Biochemist: Which surface of the target does this nanobody cover? The target is a type II toxin-antitoxin system RelE/ParE family toxin from Flavobacterium.

Target sequence: MIIYELSRLSKLDLEEIWVWTLDNFSINQADYYIENLIYKIEEHCKHLDNKIVVEQHFLDYKYVLYQSHYIFYLKTSENKISIVRVLHQNRNITRILKNHS

Starting nanobody: QVQLQESGGGLVQAGGSLRLSCAASGRTSLVFIMGWFRQAPGKEREFVAAVKKLGGNTYYADSVKGRFTISRDNAKNTVFLQMNSLKPEDTAVYYCAGIYAGSGVSSEDLYDYWGKGTQVTVSS

Co-folded model of the target and the binder:
Amino acid sequence: MIIYELSRLSKLDLEEIWVWTLDNFSINQADYYIENLIYKIEEHCKHLDNKIVVEQHFLDYKYVLYQSHYIFYLKTSENKISIVRVLHQNRNITRILKNHS
Amino acid sequence: QVQLQESGGGLVQAGGSLRLSCAASGRTSLVFIMGWFRQAPGKEREFVAAVKKLGGNTYYADSVKGRFTISRDNAKNTVFLQMNSLKPEDTAVYYCAGIYAGSGVSSEDLYDYWGKGTQVTVSS
């Protein structure tokens, strides 16, 4: 069973996404977006556990895409991944990720 | 920016029931896992139960399975612990706890937010 944890920075990224969505749309849309993003992470863990997904790579990271956001992760042990960042696709992702590690 | 407040603790006879409540305030929309831990005097804090916002999955320590029920009212940002068939060994301070999200629910090190605790005392 593959499990996941959110890094400190990824929690801040999610909070920023939630605040932005609230400010530009509604609390219902903000909640919906974050809930489905978390659901995407959970489903990806199941797919990794069943080995039915080909992992996508960018620099030293792996990722999944949910709507306009990349969810970057690393494997931290045999059965565990860490969600490192959740970044909008229009950001300078290369610069952000190179500064992270 | 998330505060947790427990209530509902007290003194109860063995075999009795209590219902604990934990109200969350602040930016509670981002707390997808809420749970309960307890600490008896001289013991380490231990996991009791947790509930996920998404799908409503519940998790219990073996020592409380079948006797305790956790539930969540997402509209009120409140989590409840219904404790039935109470035993003297259930005597402890019960803490409400929360985290944004994650697969692990039973390790206290994963929880970001903690209440101050409420005393439950079960007399024989």

Structural biologist: It covers a strand, Ile3 to Leu6, and helical surface that includes Lys11, Glu15, Trp18, Asp31, Glu35 and Ile38. CDR1 and CDR2 face the helices, while CDR3 also reaches the strand. Numbering is sequential along each chain, with no antibody scheme. All structures here, and all verdicts on binding, are computed rather than measured.

Biochemist: What does K52H do in CDR2?

Structural biologist: It is predicted to impair binding severely. The binder's Lys52 only grazes the target's Glu42, yet with histidine the complex cannot be placed reliably. A long, positive side chain may suit this acidic neighborhood, though so faint a contact hardly explains the loss.

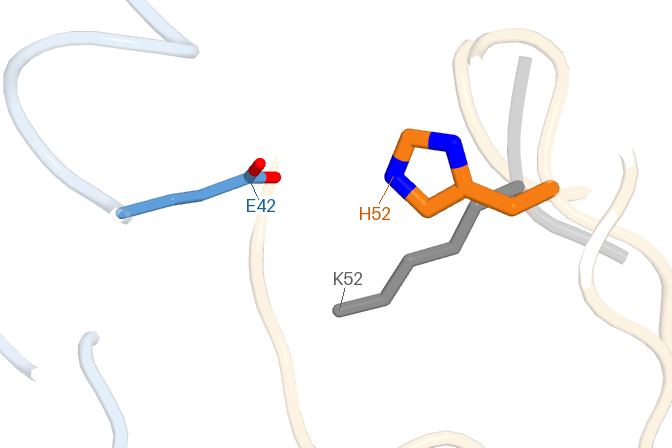
K52H near the target's Glu42, with the old side chain gray, the new one orange and target residues blue. The close-ups each come from a single predicted structure, whose polar contacts are dashed; some don't hold up in repeat predictions, and the text doesn't count them.

Biochemist: And I99G, in CDR3?

Structural biologist: The calculation favors it, so it becomes the best design so far. Neither isoleucine nor glycine makes lasting contact with the target. Glycine may let the loop settle differently, but the contacts offer no explanation.

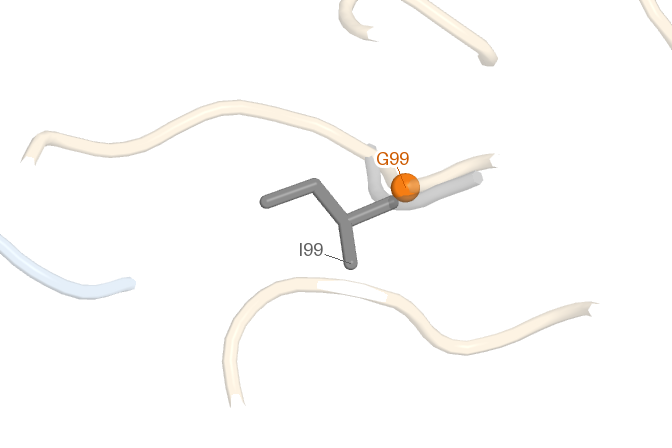
I99G, with no target residue close enough to draw.

Biochemist: Keeping Gly99, what about G104T in the same loop?

Structural biologist: Predicted affinity is higher, and the edit stays. Gly104 has no stable partner, whereas threonine brushes the target's Ile3, and the binder's Ala101 gains contact with Tyr4. The branched side chain may steady the loop beside the strand.

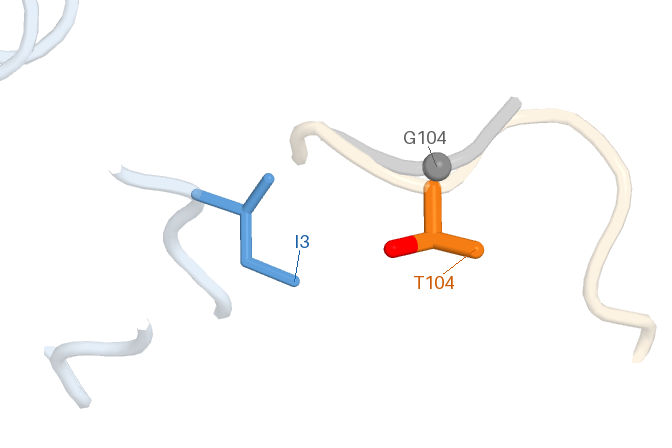
G104T beside the target's Ile3.

Biochemist: How does G102Y fare, also in CDR3?

Structural biologist: It is strongly disfavored by the calculation. Gly102 hydrogen-bonds through its backbone to the target's Tyr4, while the tyrosine design has no dependable pose. A ring probably needs more room than this close approach allows.

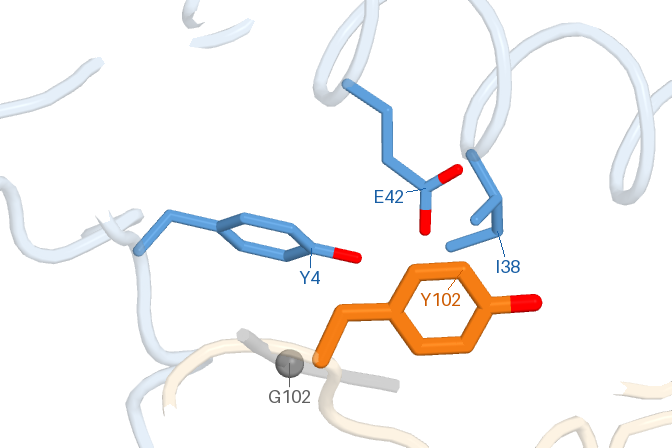
G102Y laid onto the earlier design's pose, with the target's Tyr4, Ile38 and Glu42.

Biochemist: And G102A?

Structural biologist: That is predicted to be helpful, and it is carried forward. The hydrogen bond gives way to a light touch on Tyr4, and the binder's Ala101 loses Tyr4, but its Tyr100 gains the target's Leu6. A methyl group seems small enough to fit and may stiffen the loop.

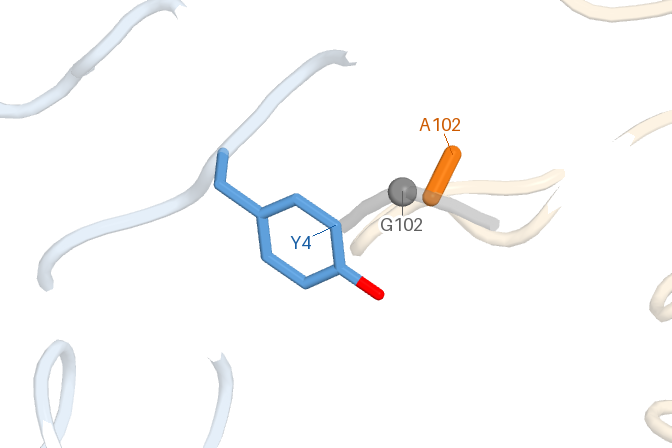
G102A beside the target's Tyr4.

Biochemist: With Gly99, Ala102 and Thr104 in place, what does L54W do in CDR2?

Structural biologist: Predicted affinity is much lower. Leu54 rests against the target's Glu35, Ile38 and Tyr39; tryptophan keeps only Glu35. The binder's Phe32 also loses Glu35, and its Lys53 loses the salt bridge to that residue. The bulky ring appears to unseat its neighbors.

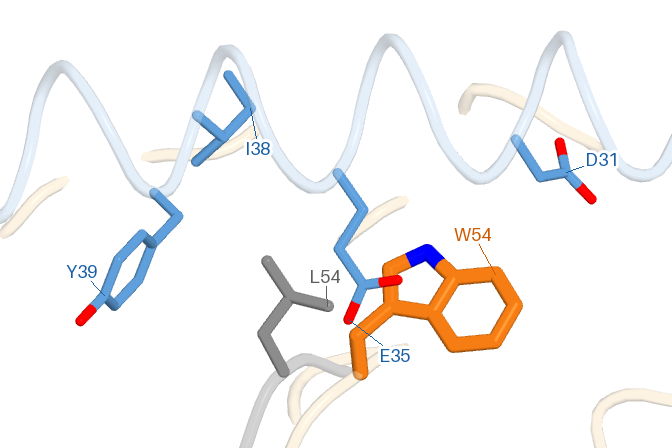
L54W with the target's Asp31, Glu35, Ile38 and Tyr39.

Biochemist: What about D112W, late in CDR3?

Structural biologist: It is predicted to be very harmful. Asp112 forms a salt bridge with the target's Lys11, and with tryptophan no trustworthy complex emerges. Losing the complementary charge is a likely cause, perhaps compounded by bulk.

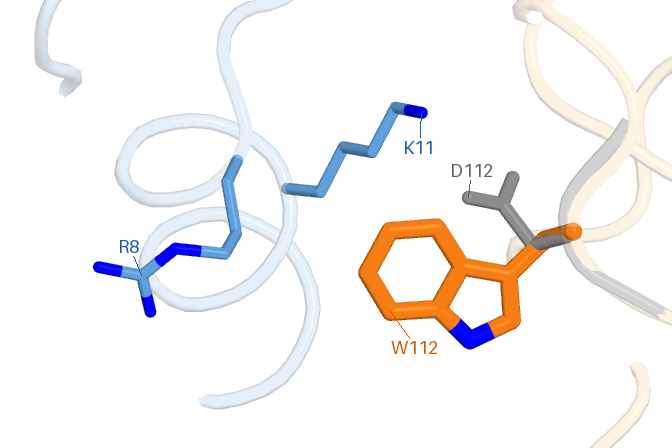
D112W laid onto the earlier design's pose, with the target's Arg8 and Lys11.

Biochemist: How does L30R turn out in CDR1?

Structural biologist: The calculation disfavors it heavily. Leu30 nestles against the target's Glu15, Trp18 and Ile34, and arginine trades that for a salt bridge to Glu15. Elsewhere the binder gains salt bridges from Lys52 to Glu42 and Lys53 to Asp31, and its Tyr100 reaches Leu14. But its Arg27 loses Trp18, Ser29 loses Asp31 and Leu54 loses Ile38. New charge pairs apparently cannot replace the original fit.

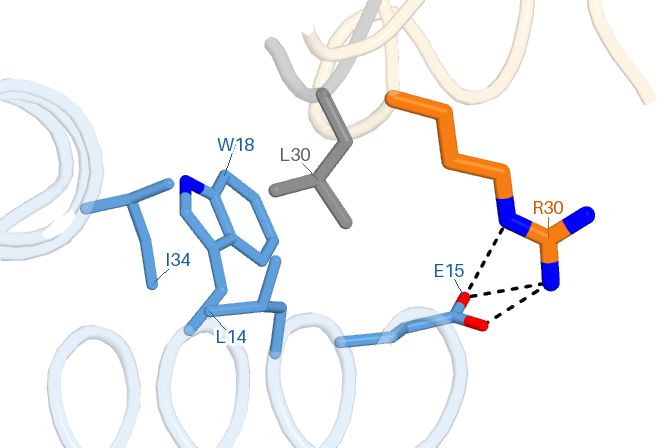
L30R with the target's Leu14, Glu15, Trp18 and Ile34.

Biochemist: And S29Y, next door?

Structural biologist: Binding is predicted to be greatly impaired. Ser29 lies against the target's Trp18 and hydrogen-bonds to Asp31, while tyrosine leaves the binding mode uncertain. It too has a hydroxyl, but presumably holds it too far out for the same bond.

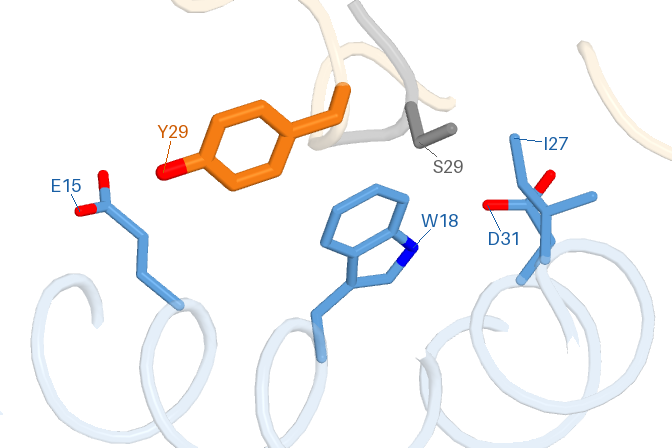
S29Y with the target's Glu15, Trp18, Ile27 and Asp31.

Biochemist: What happens with Y100W in CDR3?

Structural biologist: It is predicted to improve binding, giving a new best design so far. Tyr100 contacts the target's Leu6 and Lys11; tryptophan keeps both and adds Leu14 and Glu15. The broader ring plausibly covers more of the leucines and the carbon stems of the charged residues. The design is favored even though the binder's Leu30 loses Ile34 and its Ser103 loses some packing against Tyr4.

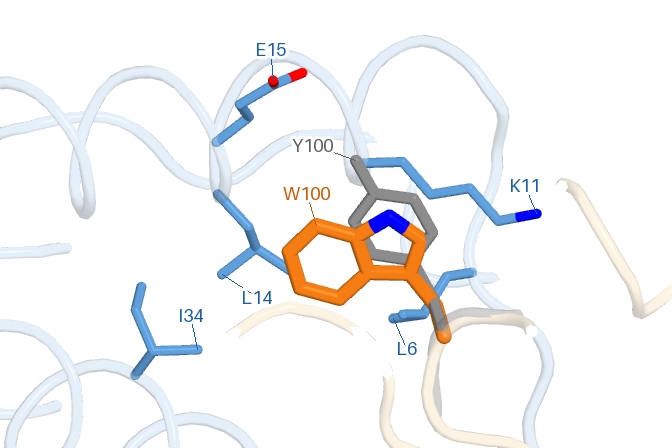
Y100W with the target's Leu6, Lys11, Leu14, Glu15 and Ile34.

Biochemist: Carrying Trp100 forward, what about L54Y in CDR2?

Structural biologist: Predicted affinity falls sharply. Like tryptophan here, tyrosine keeps the target's Glu35 but gives up Ile38 and Tyr39, and the binder's Phe32 and Lys53 again lose Glu35. The repeated pattern suggests that this spot suits a branched aliphatic side chain better than a flat ring.

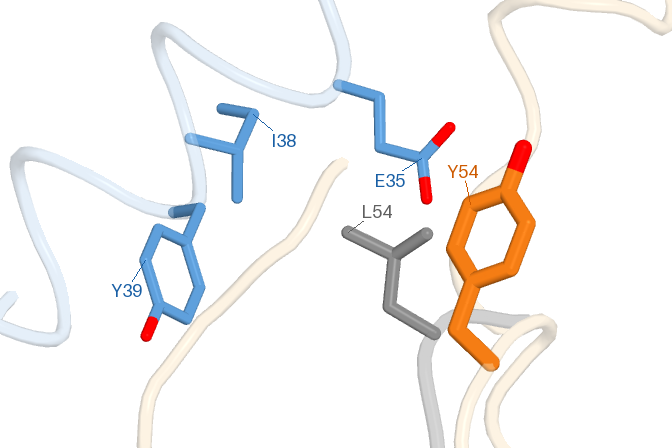
L54Y with the target's Glu35, Ile38 and Tyr39.

Biochemist: And L110W in CDR3?

Structural biologist: The calculation strongly disfavors it. Leu110 leans on the target's Glu5, but the tryptophan design finds no convincing position on the target. Space beside the strand may be too limited.

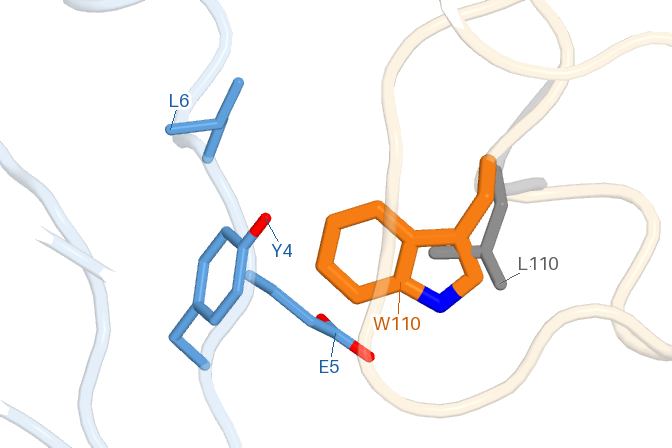
L110W laid onto the earlier design's pose, with the target's Tyr4, Glu5 and Leu6.

Biochemist: Staying in that loop, what does A101Y do?

Structural biologist: It is predicted to be highly harmful. Ala101 contacts the target's Ile38; tyrosine keeps that and both touches and hydrogen-bonds to Glu42. However, the binder's Phe32 loses Glu35 and Ile38, and its Ser103 loses the backbone-to-backbone hydrogen bond with Tyr4. The ring seems to win its contacts by displacing more valuable ones.

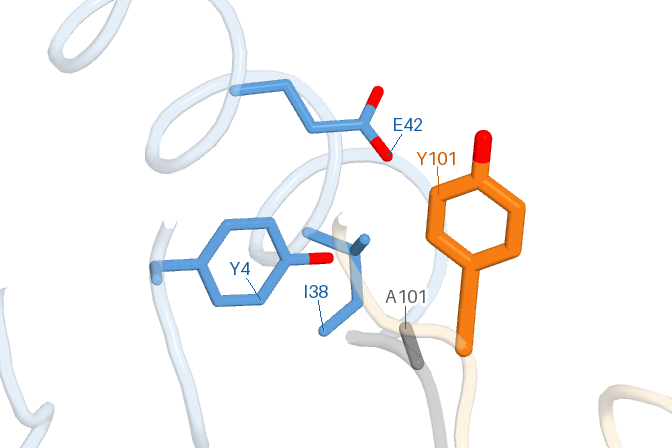
A101Y with the target's Tyr4, Ile38 and Glu42.

Biochemist: What about A102W?

Structural biologist: Predicted affinity is far lower. Ala102 just skims the target's Tyr4, and tryptophan, like tyrosine earlier, leaves no reliable pose. Light contact need not mean spare room: this position appears to accept only small residues.

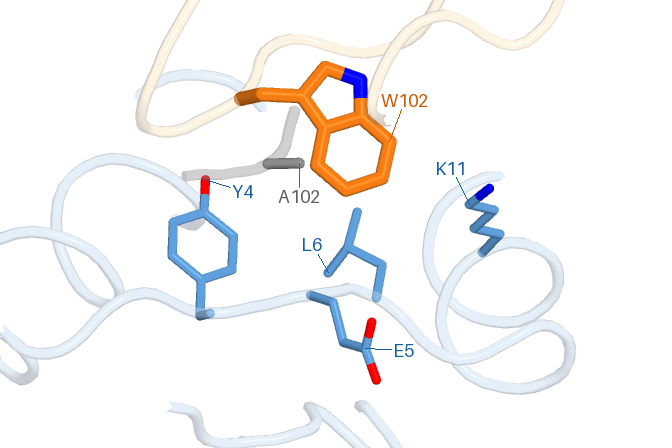
A102W with the target's Tyr4, Glu5, Leu6 and Lys11.

Biochemist: Back in CDR1, how does L30V do?

Structural biologist: It is predicted to impair binding badly. Leu30 sits against the target's Glu15 and Trp18, whereas valine loses Trp18 and scarcely reaches Glu15. Taken with the arginine design, this suggests that both leucine's length and its nonpolar character matter.

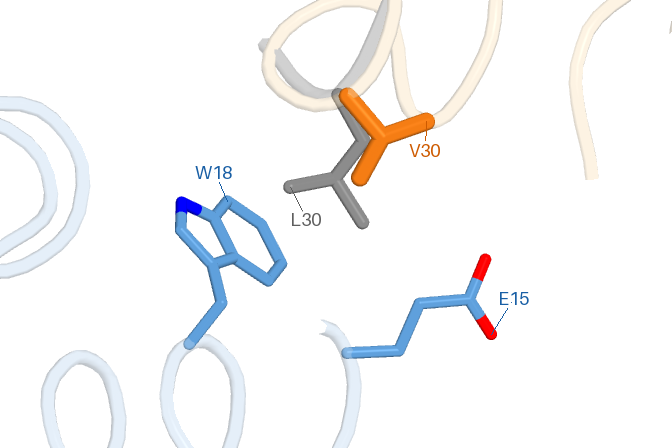
L30V with the target's Glu15 and Trp18.

Biochemist: And A101I in CDR3?

Structural biologist: It is heavily disfavored by the calculation. Isoleucine contacts the target's Tyr4 in place of Ile38, and the binder's Leu110 comes away from Glu5. Bulk close to the backbone may shift the loop.

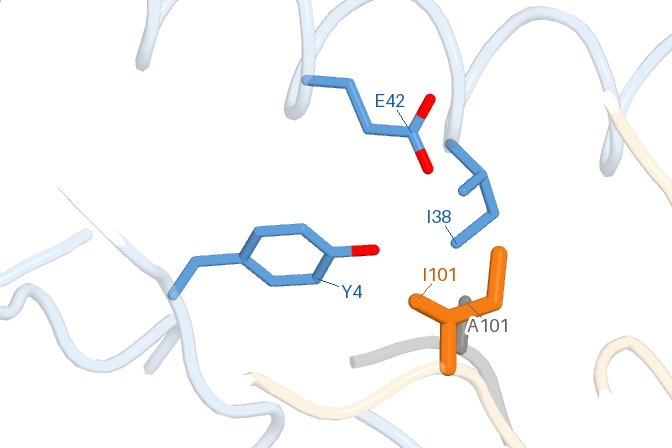
A101I with the target's Tyr4, Ile38 and Glu42.

Biochemist: What does A101M do there?

Structural biologist: Predicted affinity is lower, though less drastically. Methionine keeps alanine's contact with the target's Ile38, so the contacts do not explain the drop. Its flexibility may help it fit a cramped site better than tyrosine or isoleucine can.

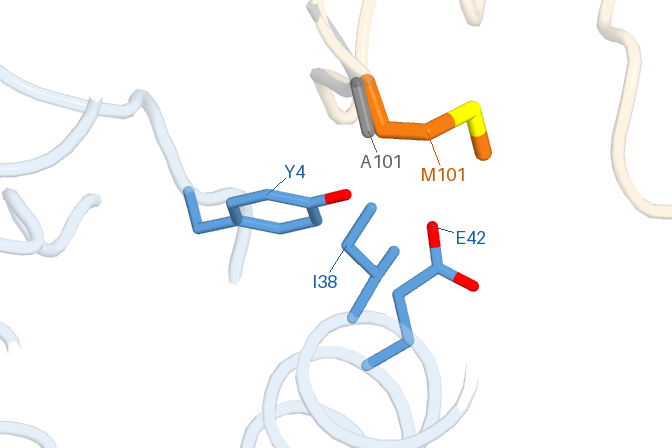
A101M with the target's Tyr4, Ile38 and Glu42.

Biochemist: How about D112L, further along CDR3?

Structural biologist: The calculation predicts serious harm. Asp112 both lies against the target's Lys11 and pairs with its charge; with leucine, the pose is unresolved. Leucine is much nearer aspartate's size than tryptophan is, so the missing charge is the likelier common cause.

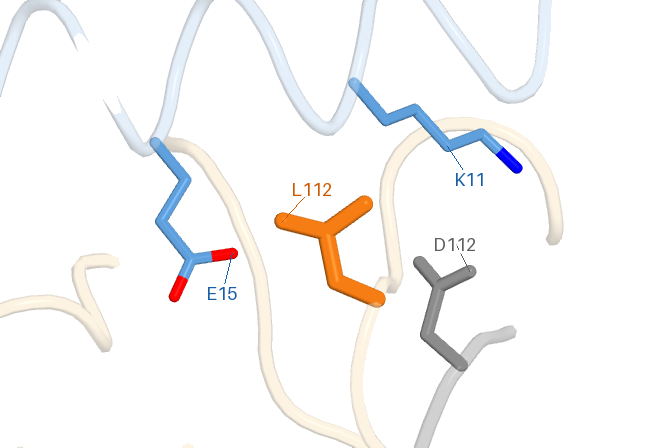
D112L with the target's Lys11 and Glu15.

Biochemist: And S29L in CDR1?

Structural biologist: Binding is predicted to be much weaker. Leucine keeps the target's Trp18 and adds Ile27, and the binder's Ser103 regains packing against Tyr4, but serine's hydrogen bond to Asp31 is gone. Together with the tyrosine design, this points to a need for a small polar residue.

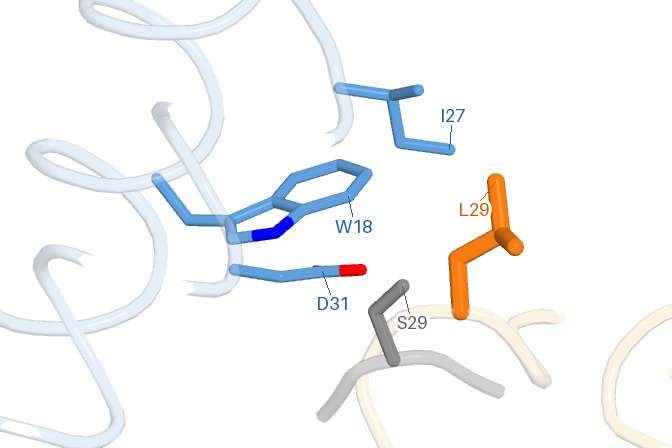
S29L with the target's Trp18, Ile27 and Asp31.

Biochemist: Which design is best overall?

Structural biologist: The one with I99G+Y100W+G102A+G104T, all in CDR3. Its predicted affinity is far higher than the starting design's, and its interface is modelled with confidence.

Final nanobody: QVQLQESGGGLVQAGGSLRLSCAASGRTSLVFIMGWFRQAPGKEREFVAAVKKLGGNTYYADSVKGRFTISRDNAKNTVFLQMNSLKPEDTAVYYCAGGWAASTVSSEDLYDYWGKGTQVTVSS

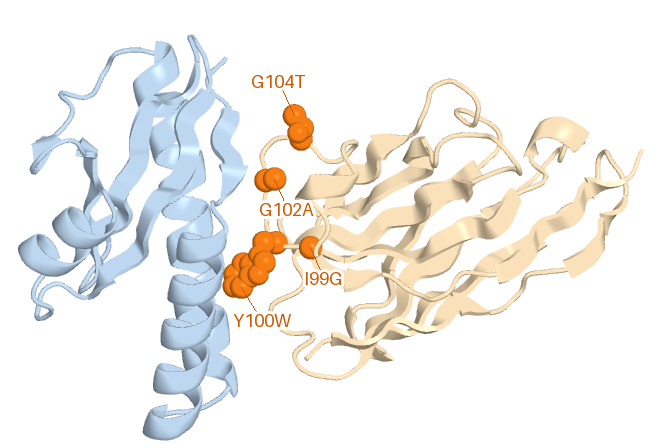
The final complex, with the target pale blue, the binder pale orange and side chains that differ from the start as orange spheres.

Biochemist: So what does this target want from a binder?

Structural biologist: In CDR3, the predictions favor a broad aromatic at 100, covering the target's Leu6, Lys11, Leu14 and Glu15, followed by small alanines at 101 and 102. They prefer Gly99 and Thr104, Leu110 against Glu5, and a negative charge at 112 for Lys11. The binder's Ser103, never varied, contacts Ile3 and hydrogen-bonds to the backbone of Tyr4.

In CDR1 and CDR2, they favor small, polar Ser29 for the target's Asp31, Leu30 against Glu15 and Trp18, Leu54 against Glu35, Ile38 and Tyr39, and lysine over histidine at 52. The binder's Arg27 and Lys53 supply salt bridges to Glu15 and Glu35, and its Phe32 covers Ile34, Glu35 and Ile38, though none of these is tested by an edit.

The predictions argue against large rings at 29, 54, 101, 102 and 110, against shortening or charging Leu30, and against removing the charge of Asp112. Among the positions tried, only 100 rewards a large aromatic, and new contacts elsewhere often come at the expense of the existing fit.